Redesigning a minibinder against an archaeal thioesterase domain protein

The target is a thioesterase domain-containing protein from Archaea. Its binding site consists of a strand available for backbone pairing, a neighboring helix with aromatic side chains, and nearby loops. All structures and outcomes here are computed rather than measured, and real binding may differ.

Target sequence: MLEELPPLRETMTVQLTRRVDFPMLDLAGIAFYPRIFDLAHRFFEESWEVMCGVDYPHILTEMNIGFPIVSIKSNFHAPLKYGDIVTATIWISKIGGKSCTWQYEFHNQNEQLLWTSEQITVCVDMVNMESIVIPEILRKGLEECNNER

Starting binder, 88 residues: SDLLEELREVFREAEREGEAVRLIRYGDFSIRVELEKTEEGGYDVELHIENEHLKVELKFPAPAESAFLNVVGHLAYVFRLDAAYFGQ

Predicted structure:
Amino acid sequence: MLEELPPLRETMTVQLTRRVDFPMLDLAGIAFYPRIFDLAHRFFEESWEVMCGVDYPHILTEMNIGFPIVSIKSNFHAPLKYGDIVTATIWISKIGGKSCTWQYEFHNQNEQLLWTSEQITVCVDMVNMESIVIPEILRKGLEECNNER
Amino acid sequence: SDLLEELREVFREAEREGEAVRLIRYGDFSIRVELEKTEEGGYDVELHIENEHLKVELKFPAPAESAFLNVVGHLAYVFRLDAAYFGQ
Repeated sequence: MLEELPPLRETMTVQLTRRVDFPMLDLAGIAFYPRIFDLAHRFFEESWEVMCGVDYPHILTEMNIGFPIVSIKSNFHAPLKYGDIVTATIWISKIGGKSCTWQYEFHNQNEQLLWTSEQITVCVDMVNMESIVIPEILRKGLEECNNER
Repeated sequence: SDLLEELREVFREAEREGEAVRLIRYGDFSIRVELEKTEEGGYDVELHIENEHLKVELKFPAPAESAFLNVVGHLAYVFRLDAAYFGQ
């Protein structure tokens, strides 16, 4: 019988999709690694509106709050190719007072796992560049995506 | 810089000895490269890149020296730029 009922979970993941619309780097084969971090950054920015209802440009420029990355762990499972449709699954695995741990999984159109990453951000007041506690307005959204996967 | 020469040297050591570890400085980054030859004839690579503000740990396979050099060179370059983009 169905154990997975519709969405009464207290936590959620963000799923975002992009077509890879640039060639995978050089002619020596697949040097996709540099581009995957650029792609991840774009998904990171987009996830803020989904998670918190506020897009990252507003957080950064109007609220003067940033979330610089201080730690990255990544595993490269398969190459990303030009024309792939990448689906990113993004969630929070730990939320501290000032820090937040992000989890990323990229799959291609064939549901093949391409890349995984764990990245830790620290909340910073962009005016004085000091770490600060994550404001409640942002924390609420991040906590709804907080799960251990 | 001597990054390319350092990378070639650690790879040659791994070819001879089956494994190698090297600490390399590149700009304000410290780069630790760990290589281990696999049963299939390629290498498992673990790369630790860090400075005062950022720590990065990457694990990837490299079937040959050219793949290893290409990946490490691009990643070292990219992380300086990506850290700036993420760190705003």

The binder lays its fourth strand along the target's strand, with K55, E57 and K59 making backbone hydrogen bonds to target V70, I72 and S74. Binder L54, V56, L58 and F60 add nonpolar contacts, while the binder's second helix meets target Y33, P34 and F37. Each candidate is compared with the working design, meaning the best so far, which is initially this starting binder.

We begin with L58N/H74Q. Binder L58 rests on target F37, and H74, in the helix, on target P34. This variant is predicted to be a stronger binder than the start. The pose shifts: N58 keeps F37 and hydrogen-bonds to target S74, Q74 reaches both P34 and F37, and binder P61 and N70 gain hydrogen bonds to target Y33. Better polar pairing may help, though neither replacement can be credited alone. Both enter the working design.

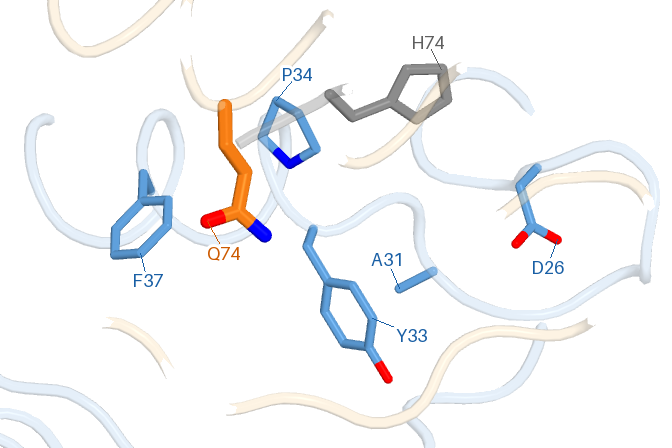
H74Q near target Y33, P34 and F37, with the old side chain in gray, the new one in orange and target residues in blue. Each close-up shows one of several predicted models, with close polar atoms joined by dashes; the discussion ignores those that don't recur across predictions.

In V56Y/N70M, the old strand valine touches target I72, while the helix asparagine touches F32 and Y33 and bonds to the Y33 backbone. The model suggests that affinity is lower than before, so the pair is dropped. Binder Y56 adds target F37, but M70 keeps only its packing on Y33, and binder K59 loses its backbone bond to target S74. The bulky tyrosine may disturb strand pairing.

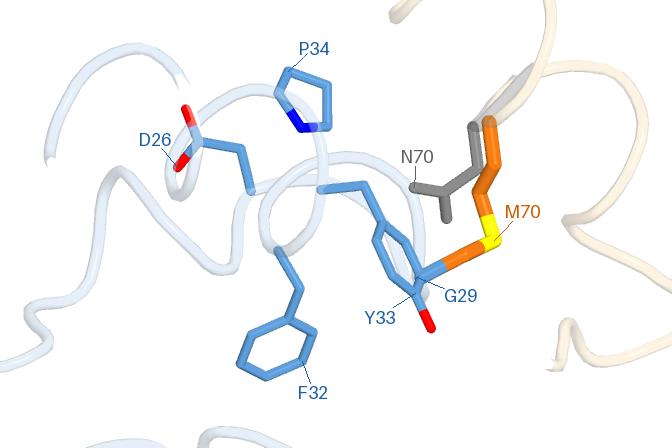
N70M beside target F32, Y33 and P34.

E57L/N70I changes the same asparagine along with binder E57, whose backbone pairs with target I72 and S74. Relative to the working design, the predicted interaction is weaker. L57 pairs with target V70 instead, I70 lies against Y33, F37 and F76, and binder K59 again lets go of S74. The strand seems to slip out of register, a plausible cause of the loss.

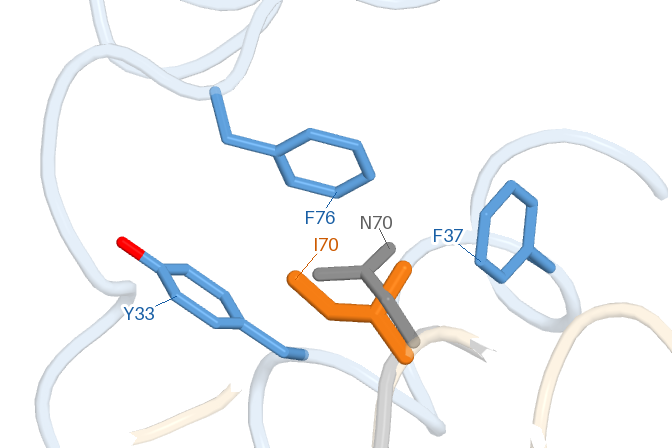
N70I with target Y33, F37 and F76, the old binder laid onto the new pose.

E57K/F86M reverses the charge at that strand position and replaces a helix phenylalanine that contacts target P68 and M129. The modeled complex suggests no real change in binding, so the working design stays. K57 preserves the backbone bonds, which need no particular side chain. M86 finds no lasting contact, and a salt bridge from binder R80 to target D38 disappears, suggesting that these interactions are dispensable.

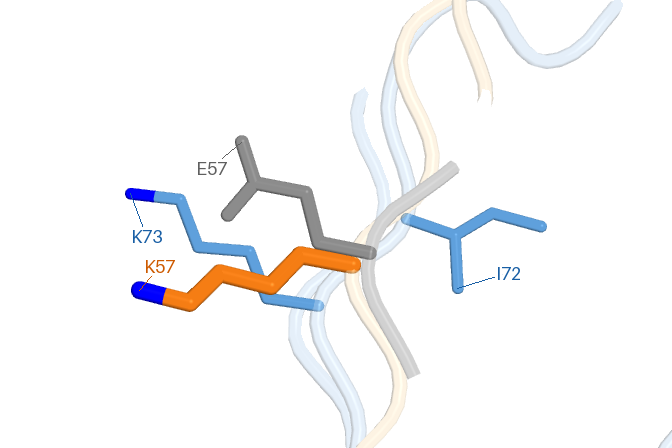
E57K next to target I72 and K73.

E57L/N70F returns to the strand-pairing glutamate and the asparagine bonded to target Y33. In computed binding, the result is a loss. L57 touches target K73 and stays paired with I72 but not S74, while F70 covers F32 and Y33 without a hydrogen bond. Every replacement of N70 has come with a strand replacement and poorer pairing, so the asparagine's own contribution is unclear.

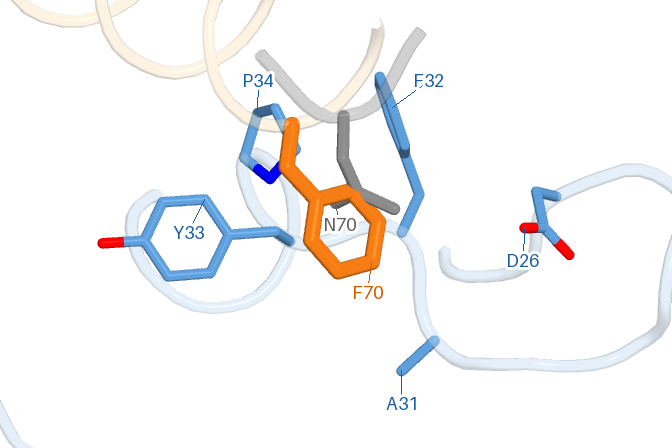
N70F among target F32, Y33 and P34.

N58L/Y85F alters binder N58, which contacts target F37 and S74, and helix residue Y85, which lies against target F67 and P68 and hydrogen-bonds to target Y56. Essentially no effect on affinity is expected, and the pair is not kept. L58 retains F37, while F85 makes no steady contact. The binder shifts, giving up its P61 and N70 hydrogen bonds to target Y33, but new packing by binder V71 and Q74 may compensate.

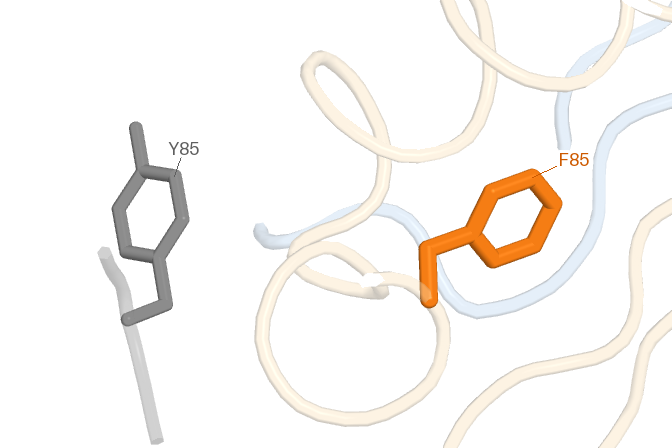
Y85F with the old binder laid onto the new pose and no target residue close enough to draw.

N58V/F86V puts valine in place of the asparagine bonded to target S74 and the phenylalanine on target P68 and M129. The variant is predicted to bind about as well as the working design, which stands. In a shifted pose, V58 meets target F76 and V86 only grazes P68 and I69. Fresh contacts from binder K59, L75 and V78 may offset what is lost.

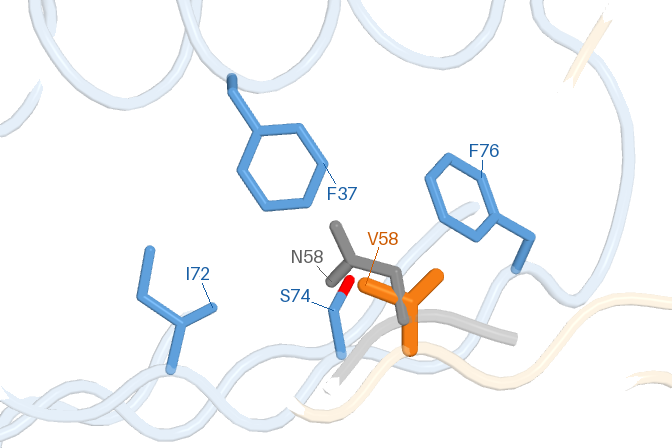
N58V with target F37, I72, S74 and F76.

In P61V/G73I, the strand proline touches target F76 and bonds through its backbone to Y33, while the helix glycine just brushes F32 and P34. The model suggests that the pair lowers affinity. V61 keeps the bond but loses F76, I73 presses on P34, and binder N70 leaves F32. Either lost proline packing or crowding where glycine had left room could be responsible.

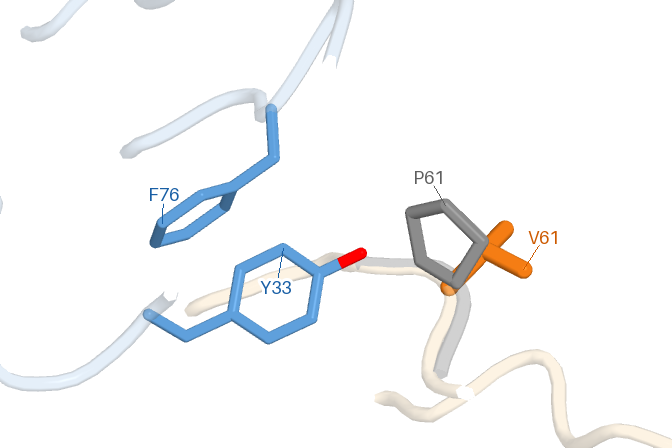
P61V near target Y33 and F76.

F60R/Y85A removes two binder rings, one on target Y33 and the other against target Y56, F67 and P68. Relative to the working design, this weakens the modeled interaction. R60 contacts Y33 and F76 and bonds to the backbone of target A31, but A85 scarcely reaches P68 and M129. Placing a charge among aromatic rings may be costly, and alanine probably leaves space unfilled.

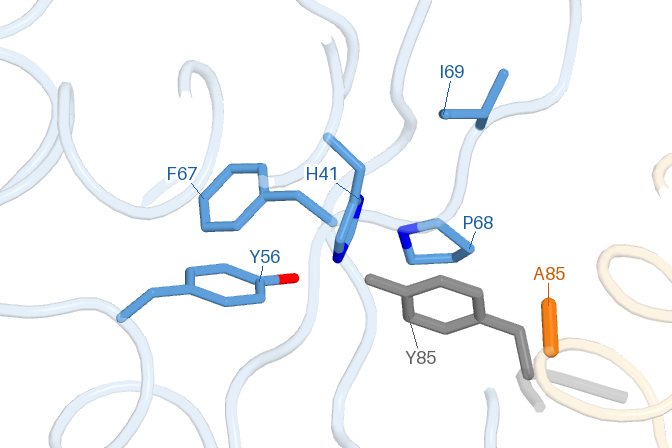
Y85A facing target Y56, F67, P68 and I69.

K59S/Y77L changes a lysine whose backbone pairs with target S74 and F76, and a helix tyrosine resting on target F37. The modeled complex suggests looser binding. L77 still touches F37, but S59 loses the backbone bonds. Fraying at this end of the strand is a likely explanation.

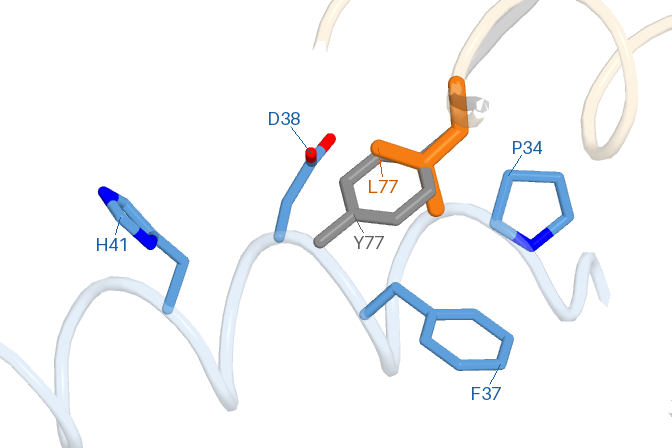
Y77L beside target P34, F37, D38 and H41.

N58L/Y77L replaces two binder residues that both contact target F37. In predicted binding, the result is rough parity with the working design, which is retained. L58 holds F37, L77 has no stable partner, and the shifted binder trades its hydrogen bonds to target Y33 for packing elsewhere. That Y77L is tolerated here points toward K59S as the previous candidate's problem, although the poses differ.

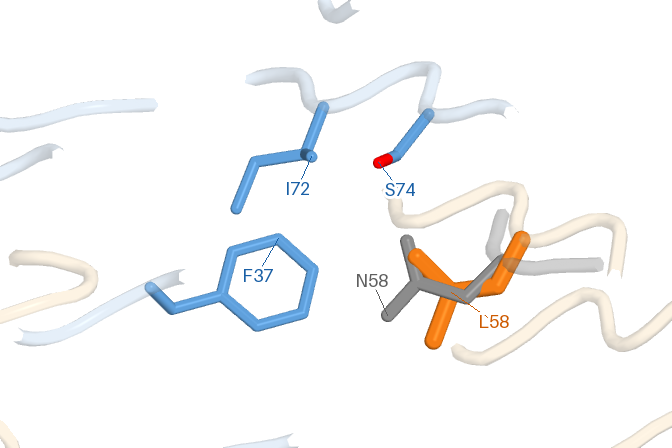
N58L with target F37, I72 and S74.

S66P/Y85W alters a loop serine hydrogen-bonded to target D26 and the tyrosine beside target F67 and P68. The expected effect on affinity is detrimental. P66 loses the contact, W85 only skims P68 and I69, and the pose moves. Proline has no hydroxyl to offer D26, and tryptophan may be too large to settle here, so either could contribute.

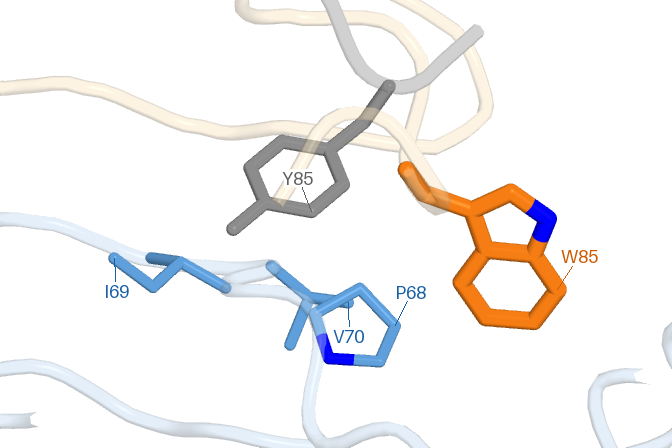
Y85W near target P68, I69 and V70, the old binder laid onto the new pose.

H53Y/N58L changes a loop histidine at the edge of target V70 and the asparagine bonded to target S74. This variant is predicted to be about equally effective and is not adopted. Y53 remains peripheral, while L58 settles against S74 and F76 as the binder shifts. Again the interface seems able to rearrange around a nonpolar residue at position 58.

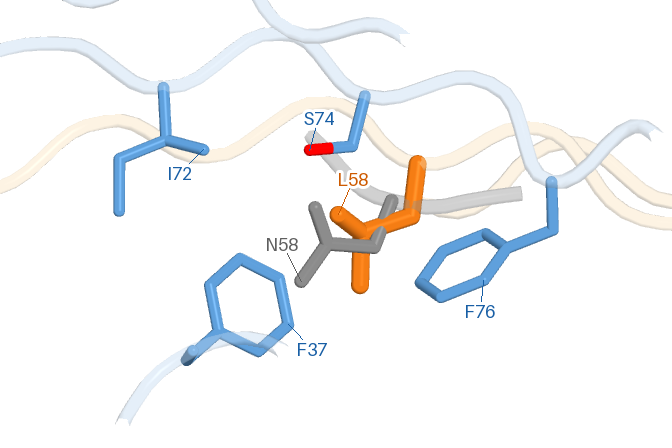
N58L among target F37, I72, S74 and F76.

G73I/Y77H replaces the helix glycine near target F32 and P34 and the tyrosine on target F37. The model suggests that affinity ends up lower. Both new side chains touch P34, and H77 keeps F37, but binder N70 loses F32 and its bond to Y33, and Q74 loses F37. Both candidates containing G73I fare worse, which hints that bulk here displaces neighbors, though it is never tried alone.

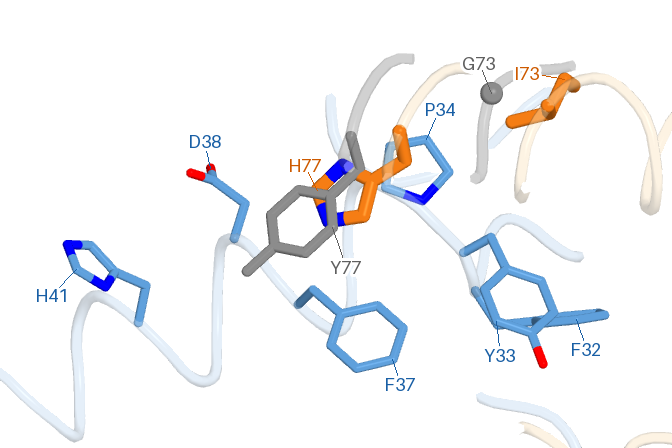
G73I and Y77H facing target F32, Y33, P34 and F37.

In F60Y/Q74R, the old phenylalanine lies on target Y33 and the glutamine on P34 and F37. Relative to the working design, the computed interaction is weaker. Both new side chains contact Y33 and F76, while binder N58 leaves F37 and the P61 and N70 hydrogen bonds vanish. Other candidates lose those bonds harmlessly, so the cost may lie in abandoning P34 and F37 or bringing a charge among the rings.

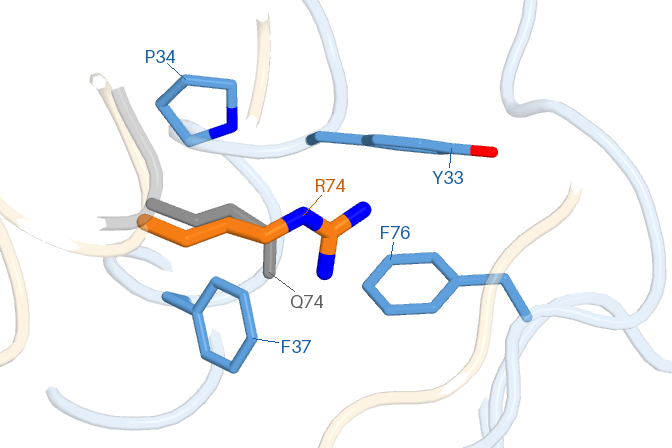
Q74R with target Y33, P34, F37 and F76.

P63D/Y85Q changes a loop proline touching target I30 and the tyrosine that contacts target Y56, F67 and P68. The modeled complex suggests much tighter binding, and both replacements join the working design. D63 has no persistent contact, whereas Q85 fits against P68 and I69 and hydrogen-bonds to the I69 backbone. A flexible amide suits an exposed loop backbone, making Q85 the more visible explanation, but an indirect contribution from D63 cannot be excluded.

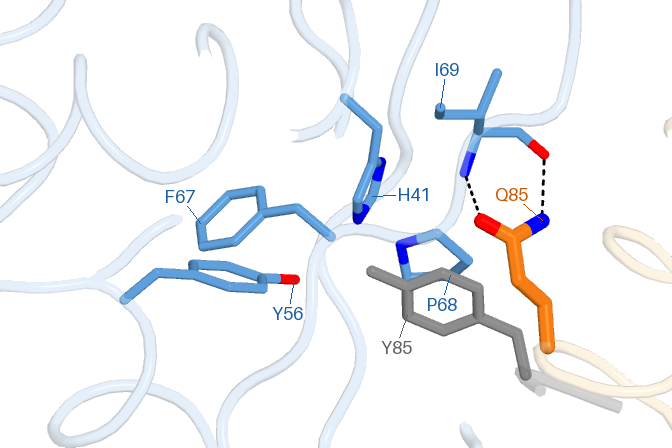
Y85Q beside target Y56, F67, P68 and I69.

E40D/D82Y alters a loop residue and a helix residue of the binder, neither in steady contact with the target. In predicted binding, the result is about level with the new working design, so the pair is left out. Neither new side chain engages the target, which probably explains the indifference.

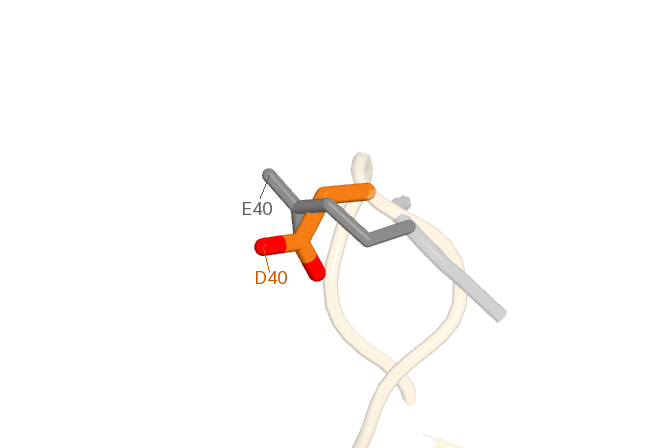
E40D, with no target residue close enough to draw.

The best design overall carries L58N/P63D/H74Q/Y85Q. It is predicted to bind far better than the start, and its interface is modeled with confidence.

Final binder sequence: SDLLEELREVFREAEREGEAVRLIRYGDFSIRVELEKTEEGGYDVELHIENEHLKVENKFPADAESAFLNVVGQLAYVFRLDAAQFGQ

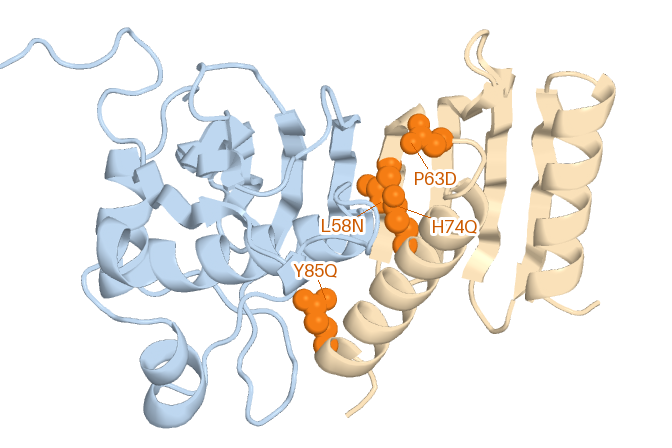
The whole final complex, with the target in pale blue, the binder in pale orange and side chains that differ from the start as orange spheres.

The predictions favor a binder that keeps its strand in register, with the backbones of positions 55, 57 and 59 paired along target V70 to F76. Position 57 accepts glutamate or lysine, whereas candidates with leucine there, tyrosine at 56 or serine at 59 lose pairing and predicted affinity. Nonpolar binder L54, V56 and F60 cover target V70, I72, Y33 and F76, and position 58 accommodates asparagine, leucine or valine.

On the binder's helix, the predictions favor neutral amides: asparagine at 70 and glutamine at 74 around target Y33 and P34, and glutamine at 85, introduced together with D63, against the target I69 backbone. Binder Y77 covers target F37, though it and F86 appear replaceable in some settings. The choices to avoid are bulk at 73, large nonpolar residues at 70, arginine at 60 or 74, proline at 66, and alanine or tryptophan at 85. Because replacements always come in pairs here, each of these single-position preferences remains an inference.